# Shaping an antibody Fv against RaiA

We start with an antibody Fv set against the ribosome-associated translation inhibitor RaiA from Sinomicrobium, possibly one domain of it.

Target: MKTDVHFVKLNTSKRIEDLTVKKIDTLTKKFDWVIKADVFFKQDPSSDGKGKICEIHLSVPGPEIFASSDKTSFEASLAETLDSIRKQLNKRKQQLNPR

Starting design: VH: QVQLVQSGAEVKKPGSSVKVSCKASGGTSDNIILSWVRQAPGQGLEWMGWIITKSGLTNYAQKFQGRVIITADESSNTAYMELNSLKSEDTAVYYCAKMTFFTPVGGGGGNEQALSIWGQGTMVTVSS VL: DIVLTQTPLSLPVSLGDQASISCRSSQSLDDYNGNNSLHWYLQKPGQSPKLLIYKASNLASGVPDRFSGSGSGTDFTLKISRVEAEDLGVYFCSQNVDFPLLTFGAGTKLELK

Structure prediction before any mutation:
Amino acid sequence: MKTDVHFVKLNTSKRIEDLTVKKIDTLTKKFDWVIKADVFFKQDPSSDGKGKICEIHLSVPGPEIFASSDKTSFEASLAETLDSIRKQLNKRKQQLNPR
Amino acid sequence: QVQLVQSGAEVKKPGSSVKVSCKASGGTSDNIILSWVRQAPGQGLEWMGWIITKSGLTNYAQKFQGRVIITADESSNTAYMELNSLKSEDTAVYYCAKMTFFTPVGGGGGNEQALSIWGQGTMVTVSS
Amino acid sequence: DIVLTQTPLSLPVSLGDQASISCRSSQSLDDYNGNNSLHWYLQKPGQSPKLLIYKASNLASGVPDRFSGSGSGTDFTLKISRVEAEDLGVYFCSQNVDFPLLTFGAGTKLELK
């Protein structure tokens, strides 16, 4: 499964990229129907002391799985976004394997 | 650009089975979602099922559940659709089609999914 | 199950006419991300279907800008500003919101008067 990490109008960070790929690979190990992941890190200077945005798009059968978080650090945004992605993955799994 | 090339036309008797192949060429061995869609003469398009080629996970339309088997051979980049217990109403052109995920540039939108690449079709005629 | 109803089923035109084709869904096609998972295909005589428009309004690669798509929720429209001979054929709408199912409308045949 391919994970592309994008830094939108930001300097790249190998540390954040490696962390993101590792976390997504771990999360998606038991969901072998995930086709690819696209992750976007953005900064919004007009946010209330936040503005470190993480977006994750998973290409899956059916509608995409998407989440976004806006926190004070990219690490915090990544963690919250991944939690939302996990919940959606579990729901989609039930739809792919109905009882 | 990826191309989907299907096996040739077949003439079958009622009660027999057919297995149509769909080979992906001109691309990499990517994990893809491949759908099978049929079209009876003068009729519309009817979705039969899909497969995720690397995992082998399938889903079938209820109408075909129990009669259709969709498989993939990752080593040859070839998918197969087998339809059992053929009847005259199974006379149709059978298409394979690849789902494309259109990633938004720069983020800020959703991936789009559509059947973007279609095989040339395989005519299956069921007659006694 | 989501039912897609296309109107008209047959649309006779002269070259150069404007054309408008409707697809109505029995349920909303909005996903949770604000996308409309409604797509349009053209099948020319003797050919495989080809993708024209994805997600209601986005033109596929190589599709001329005389084609446009619009709509949201349950009501979608494909328009051709000036019909050319290469545009003749059957137009199908499709949806994949009713996962894992994928369904098609019955088609609209665009043909010369």

Every structure here, and every verdict on binding, comes from computation rather than measurement. Binder residues carry H: for heavy or L: for light, numbered sequentially along each chain, while target residues have no prefix.

The heavy chain gathers around the target's W33, I35 and P61, using H:I33, H:W50, H:I52, H:L57 and H:F101. CDR-H3 adds hydrogen bonds to K36, H57, S59, G62 and E64. From the light chain, L:N33 bonds to E64, and L:F99 lies between the P61 loop and the helix bearing R92, Q95 and L96. This design is our first incumbent, the best so far, which each step modifies and is compared with.

## H:G106S

We begin in CDR-H3, where H:G106 only grazes F40 and K42. With serine there, predicted binding is essentially unchanged, and the incumbent stays. The serine packs against F40 and hydrogen-bonds to K42 and E55. Such bonds may merely replace those to water.

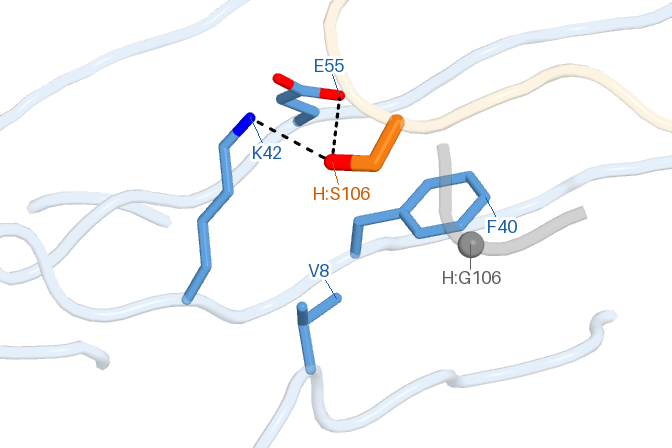
H:G106S near V8, F40, K42 and E55, with the old binder laid onto the new pose, the old side chain gray, the new one orange and target residues blue. Only one of the repeated predictions is pictured each time, with dashes for its possible hydrogen bonds; a bond that most other predictions lack is treated as absent in the text.

## H:G109R/H:N111S/H:Q113N

Here the H:G109 backbone bonds to H57, H:N111 to S59 and E64, and H:Q113 to the G62 backbone. Computed binding holds about level, so we keep the incumbent. Arginine rests on F66, serine bonds to H57 and E64, and asparagine to the V60 and G62 backbones. One polar network seems to substitute for another.

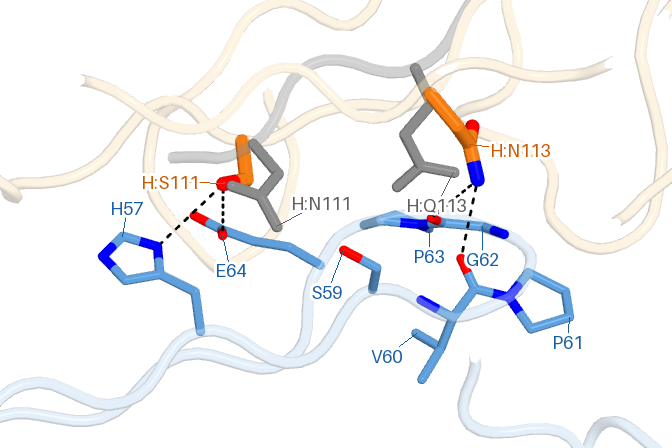
H:N111S and H:Q113N beside H57 and the stretch from S59 to E64.

## H:F101I

The ring of H:F101 covers I35, S59 and V60. With isoleucine, predicted affinity decreases, and we keep phenylalanine. Only the S59 contact survives, and L:N33 loses its bond to E64. A shorter, branched side chain probably cannot span this patch.

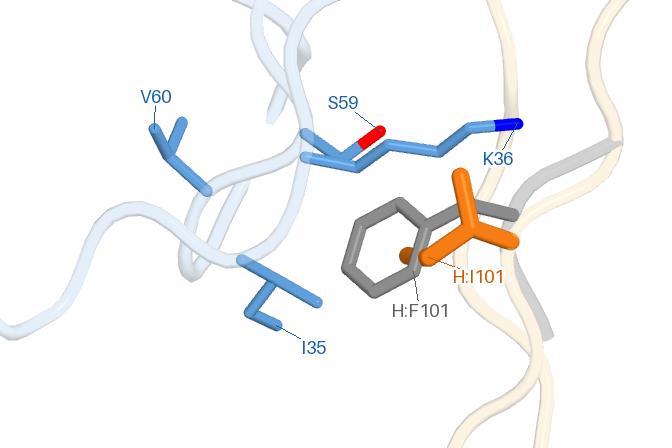
H:F101I with I35, K36, S59 and V60.

## L:N35G

In CDR-L1, L:N35 has no lasting contact with the target. Replacing it makes little difference in silico and is not adopted. Glycine makes no lasting contact either, so there was probably little to lose.

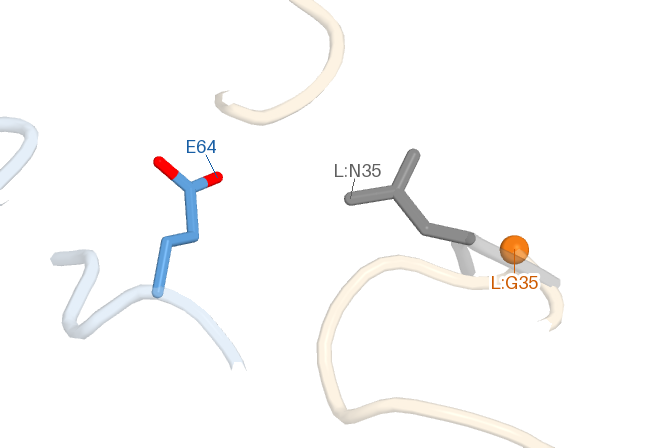
L:N35G with the target's E64.

## H:N31V/H:S55Y/H:G109K

These replacements affect H:N31 against I35, H:S55 against D32, and H:G109 with its backbone bond to H57. Computed binding goes down, and the incumbent stands.

Valine still meets I35, and tyrosine packs on D32 and W33 while bonding to the D32 backbone. But lysine finds no steady partner, the pose moves, and H:N111 loses its bond to S59. The rearrangement may cost more than the tyrosine brings, though we cannot blame any one replacement.

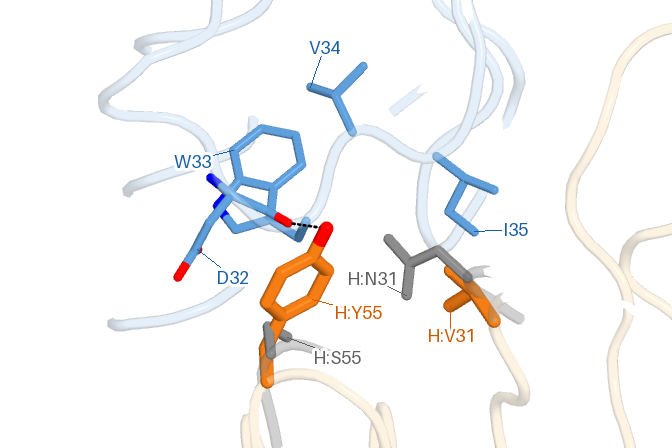
H:S55Y and H:N31V alongside D32, W33, V34 and I35.

## H:S55M

Now we change only H:S55, the small CDR-H2 residue against D32. The variant is less likely to bind, by the model, and serine stays. Its pose is too uncertain to read contacts from. A long, nonpolar side chain may suit this acidic neighbor poorly, but that is conjecture.

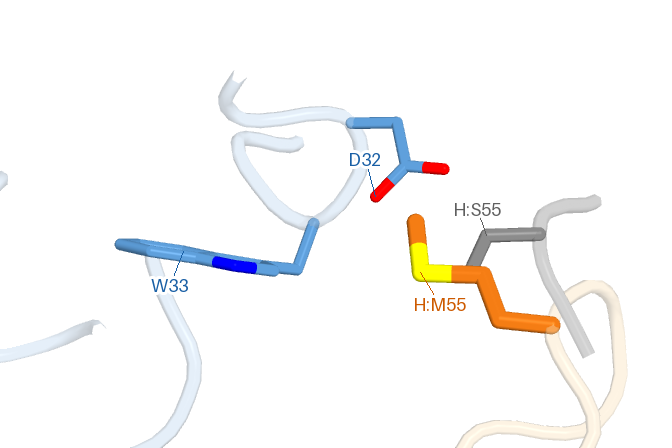
H:S55M near D32 and W33.

## H:G110N

Back in CDR-H3, H:G110 brushes H57 and E64. Predicted affinity scarcely moves, leaving the incumbent in place. Asparagine packs against E64 and L:D31 reaches P63, but the L:N33 bond to E64 disappears, which looks like an even trade.

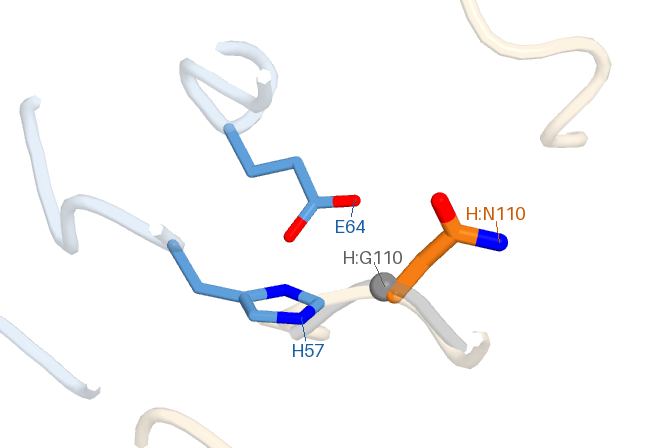
H:G110N with H57 and E64.

## H:F101E

We return to the ring over I35, S59 and V60, this time putting a charge in its place. Glutamate underperforms in silico and is dropped. It hardly reaches I35, and new contacts elsewhere, including H:P104 on D38 and F40, do not compensate. A carboxylate is presumably a poor cover for this largely nonpolar patch.

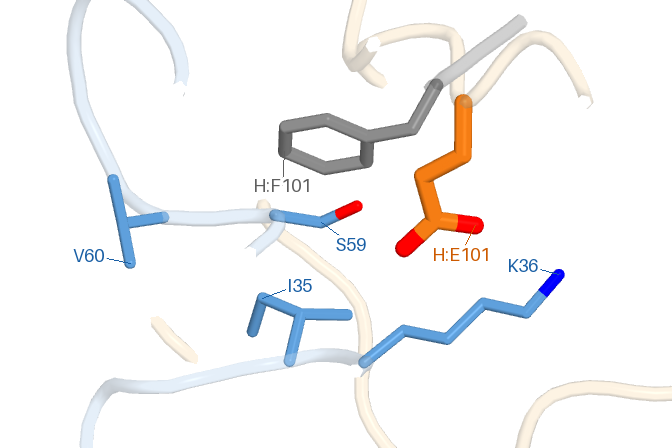
H:F101E with I35, K36, S59 and V60.

## H:G110L

Next, leucine replaces the glycine that skims H57 and E64. Predicted binding is about the same, and the incumbent remains. Leucine only skims E64. Together with the asparagine result, this suggests a tolerant position that contributes little.

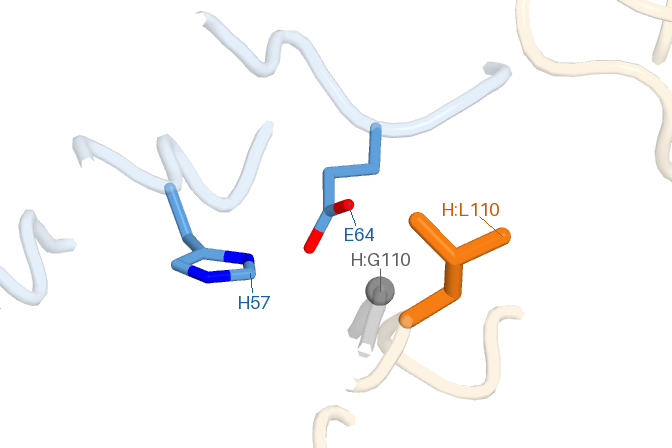
H:G110L with H57 and E64.

## H:S55D/H:F101L/L:N96L

This step replaces the serine against D32, the ring over I35, S59 and V60, and L:N96, which lightly touches G62 and P63. Predicted binding is reduced, so none is kept.

Aspartate puts a negative charge beside D32, H:L101 retains only I35, and L:L96 stays marginal. The pose shifts, pulling H:W50 off P61 and L96, and H:I33 off I35. Repulsion and the missing ring are both plausible causes, but this step cannot separate them.

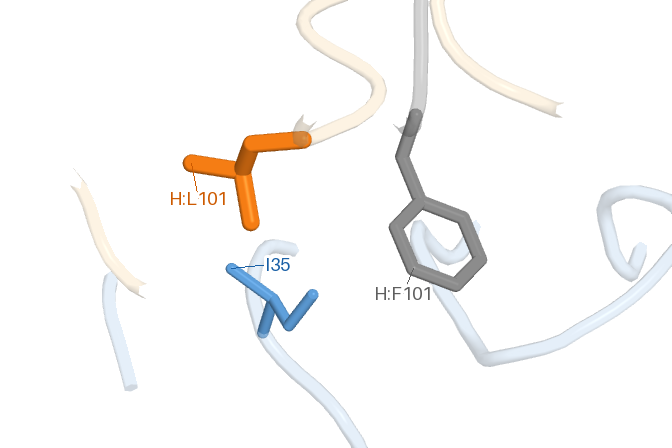
H:F101L near I35, with the old binder laid onto the new pose.

## H:G109A/H:G110N/L:N33L

Here we alter the two glycines near H57 and E64, the first bonded to H57, along with L:N33, which bonds to E64. Computed binding stays roughly where it was, as does the incumbent. Both new heavy-chain residues make only glancing contact, while leucine packs against E64 and F66, and L:D31 meets P63. Packing may be making up for the lost hydrogen bonds.

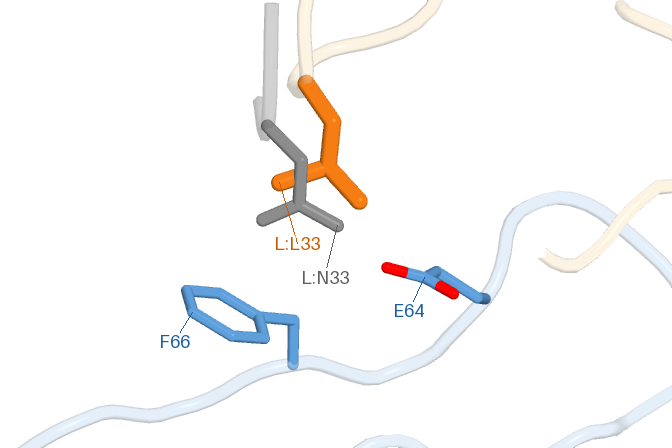
L:N33L with E64 and F66.

## L:F99A

In CDR-L3, L:F99 touches P61, G62, R92, Q95 and L96, and alanine removes its ring. Predicted affinity increases greatly, giving us a new incumbent.

Alanine still packs on P61, and its backbone bonds to Q95. The heavy chain adjusts too: H:I52 trades P61 for I35, and H:P104 settles on D38 and F40, although H:W50 leaves L96 and L:N33 releases E64. Perhaps the ring was wedged between loop and helix, keeping the rest from seating well. Touching many residues need not mean fitting them.

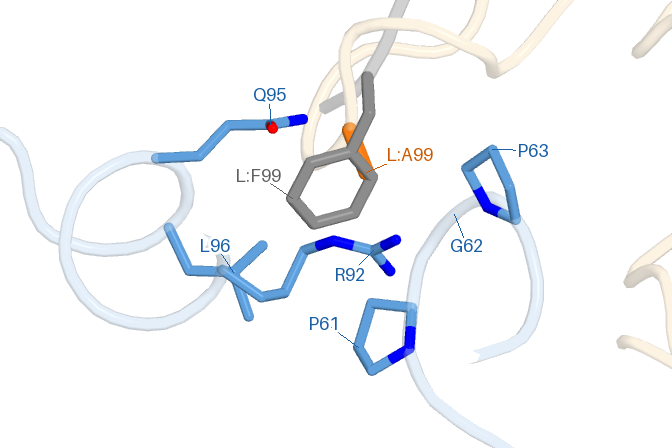
L:F99A between P61, G62 and P63 and the helical R92, Q95 and L96.

## L:S37Y

With L:A99 in place, we turn to L:S37 in CDR-L1, which just brushes P63. Computed binding goes up, and tyrosine joins the incumbent. It packs against P63 and hydrogen-bonds to the E64 backbone, while H:W50 regains L96. Tyrosine likely suits this loop because it offers both a flat face for proline and a hydroxyl for the backbone.

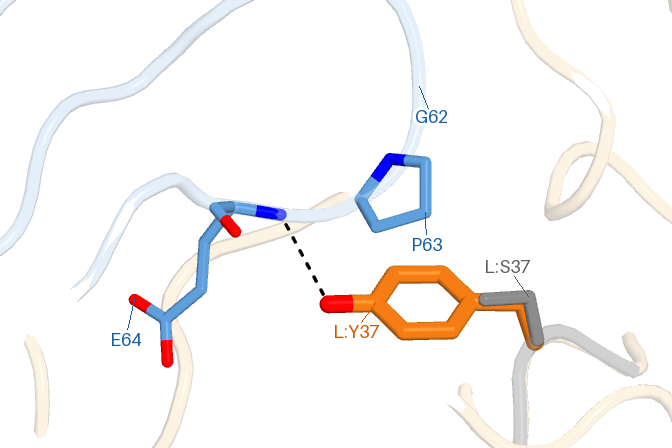
L:S37Y with G62, P63 and E64.

## H:N31K/H:I32Y/H:P104Y

In this incumbent, H:N31 rests on I35, H:I32 has no steady contact, and H:P104 lies against D38, F40 and H57. The triple replacement outperforms it in silico, and we carry all three forward.

Lysine keeps I35 and bonds to the backbones of D32 and V34, while both tyrosines touch the target only lightly. H:N111 gains a bond to E64, and H:G107 loses one to H57. Lysine's reach to backbone carbonyls is an appealing explanation, but no variant isolates it.

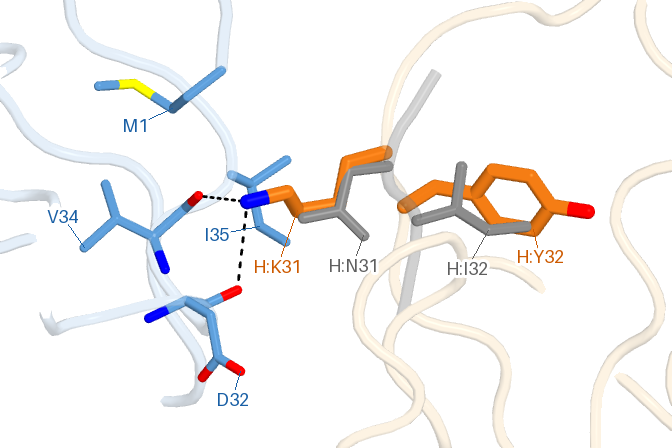
H:N31K and H:I32Y near M1, D32, V34 and I35.

## H:G107A/H:Q113F/L:A99I

At this point H:G107 grazes F40, H:Q113 packs on E64 and bonds to its backbone, and L:A99 sits lightly between the P61 loop and the helix. Predicted affinity falls with these replacements, and the incumbent holds.

Neither new heavy-chain residue keeps a steady contact, and H:N111 loses its bond to E64. Isoleucine packs against P63, R92, Q95 and L96. Lost polar contacts and renewed bulk at L:99 could each contribute.

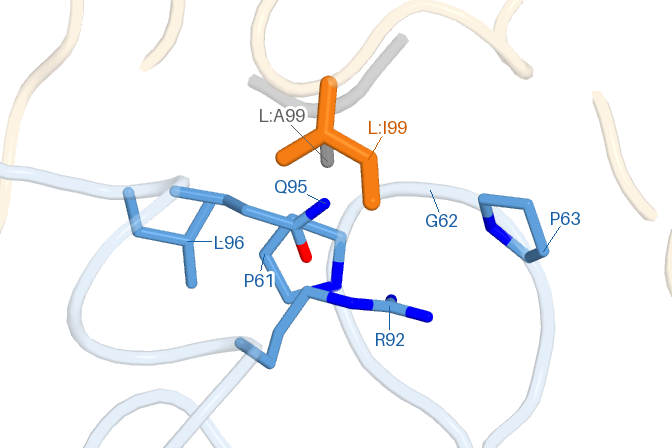
L:A99I with P61, G62, P63, R92, Q95 and L96.

## The resulting design

Our overall best carries L:F99A, L:S37Y and H:N31K/H:I32Y/H:P104Y. Its predicted binding is far better than at the start, and its modelled interface is confident.

Final design: VH: QVQLVQSGAEVKKPGSSVKVSCKASGGTSDKYILSWVRQAPGQGLEWMGWIITKSGLTNYAQKFQGRVIITADESSNTAYMELNSLKSEDTAVYYCAKMTFFTYVGGGGGNEQALSIWGQGTMVTVSS VL: DIVLTQTPLSLPVSLGDQASISCRSSQSLDDYNGNNYLHWYLQKPGQSPKLLIYKASNLASGVPDRFSGSGSGTDFTLKISRVEAEDLGVYFCSQNVDAPLLTFGAGTKLELK

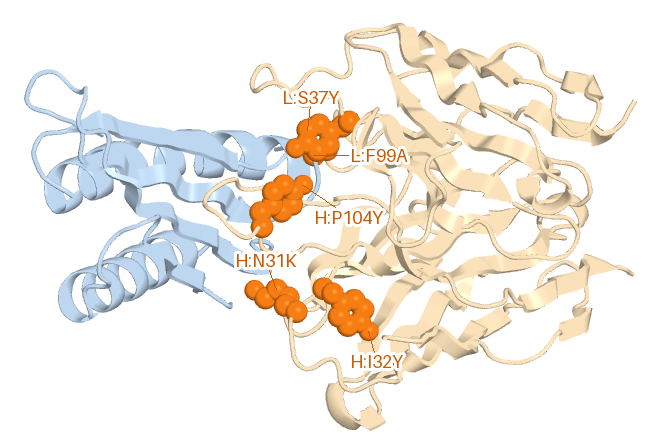
The whole final complex, with the target pale blue, the binder pale orange and side chains that differ from the start as orange spheres.

## What this target wants

The predictions favor a hydrophobic core around W33, I35 and P61, supplied by H:I33, H:W50, H:I52, H:L57 and the aromatic ring of H:F101. On the light chain, they favor a small residue at L:99 and a tyrosine at L:37 that engages P63 and the E64 backbone.

Around that core, the preferred design places hydrogen-bonding groups: H:T103 toward K36 and D38, H:N111 and H:Q113 around S59 and E64, and H:K31 toward the D32 and V34 backbones, though their individual worth is untested. Replacements at H:106, H:110 and L:35 make little predicted difference.

The predictions argue against giving up the ring at H:101 or restoring bulk at L:99. They also favor leaving serine at H:55, since methionine there fares worse, as do the combinations that put tyrosine or a negative charge beside D32.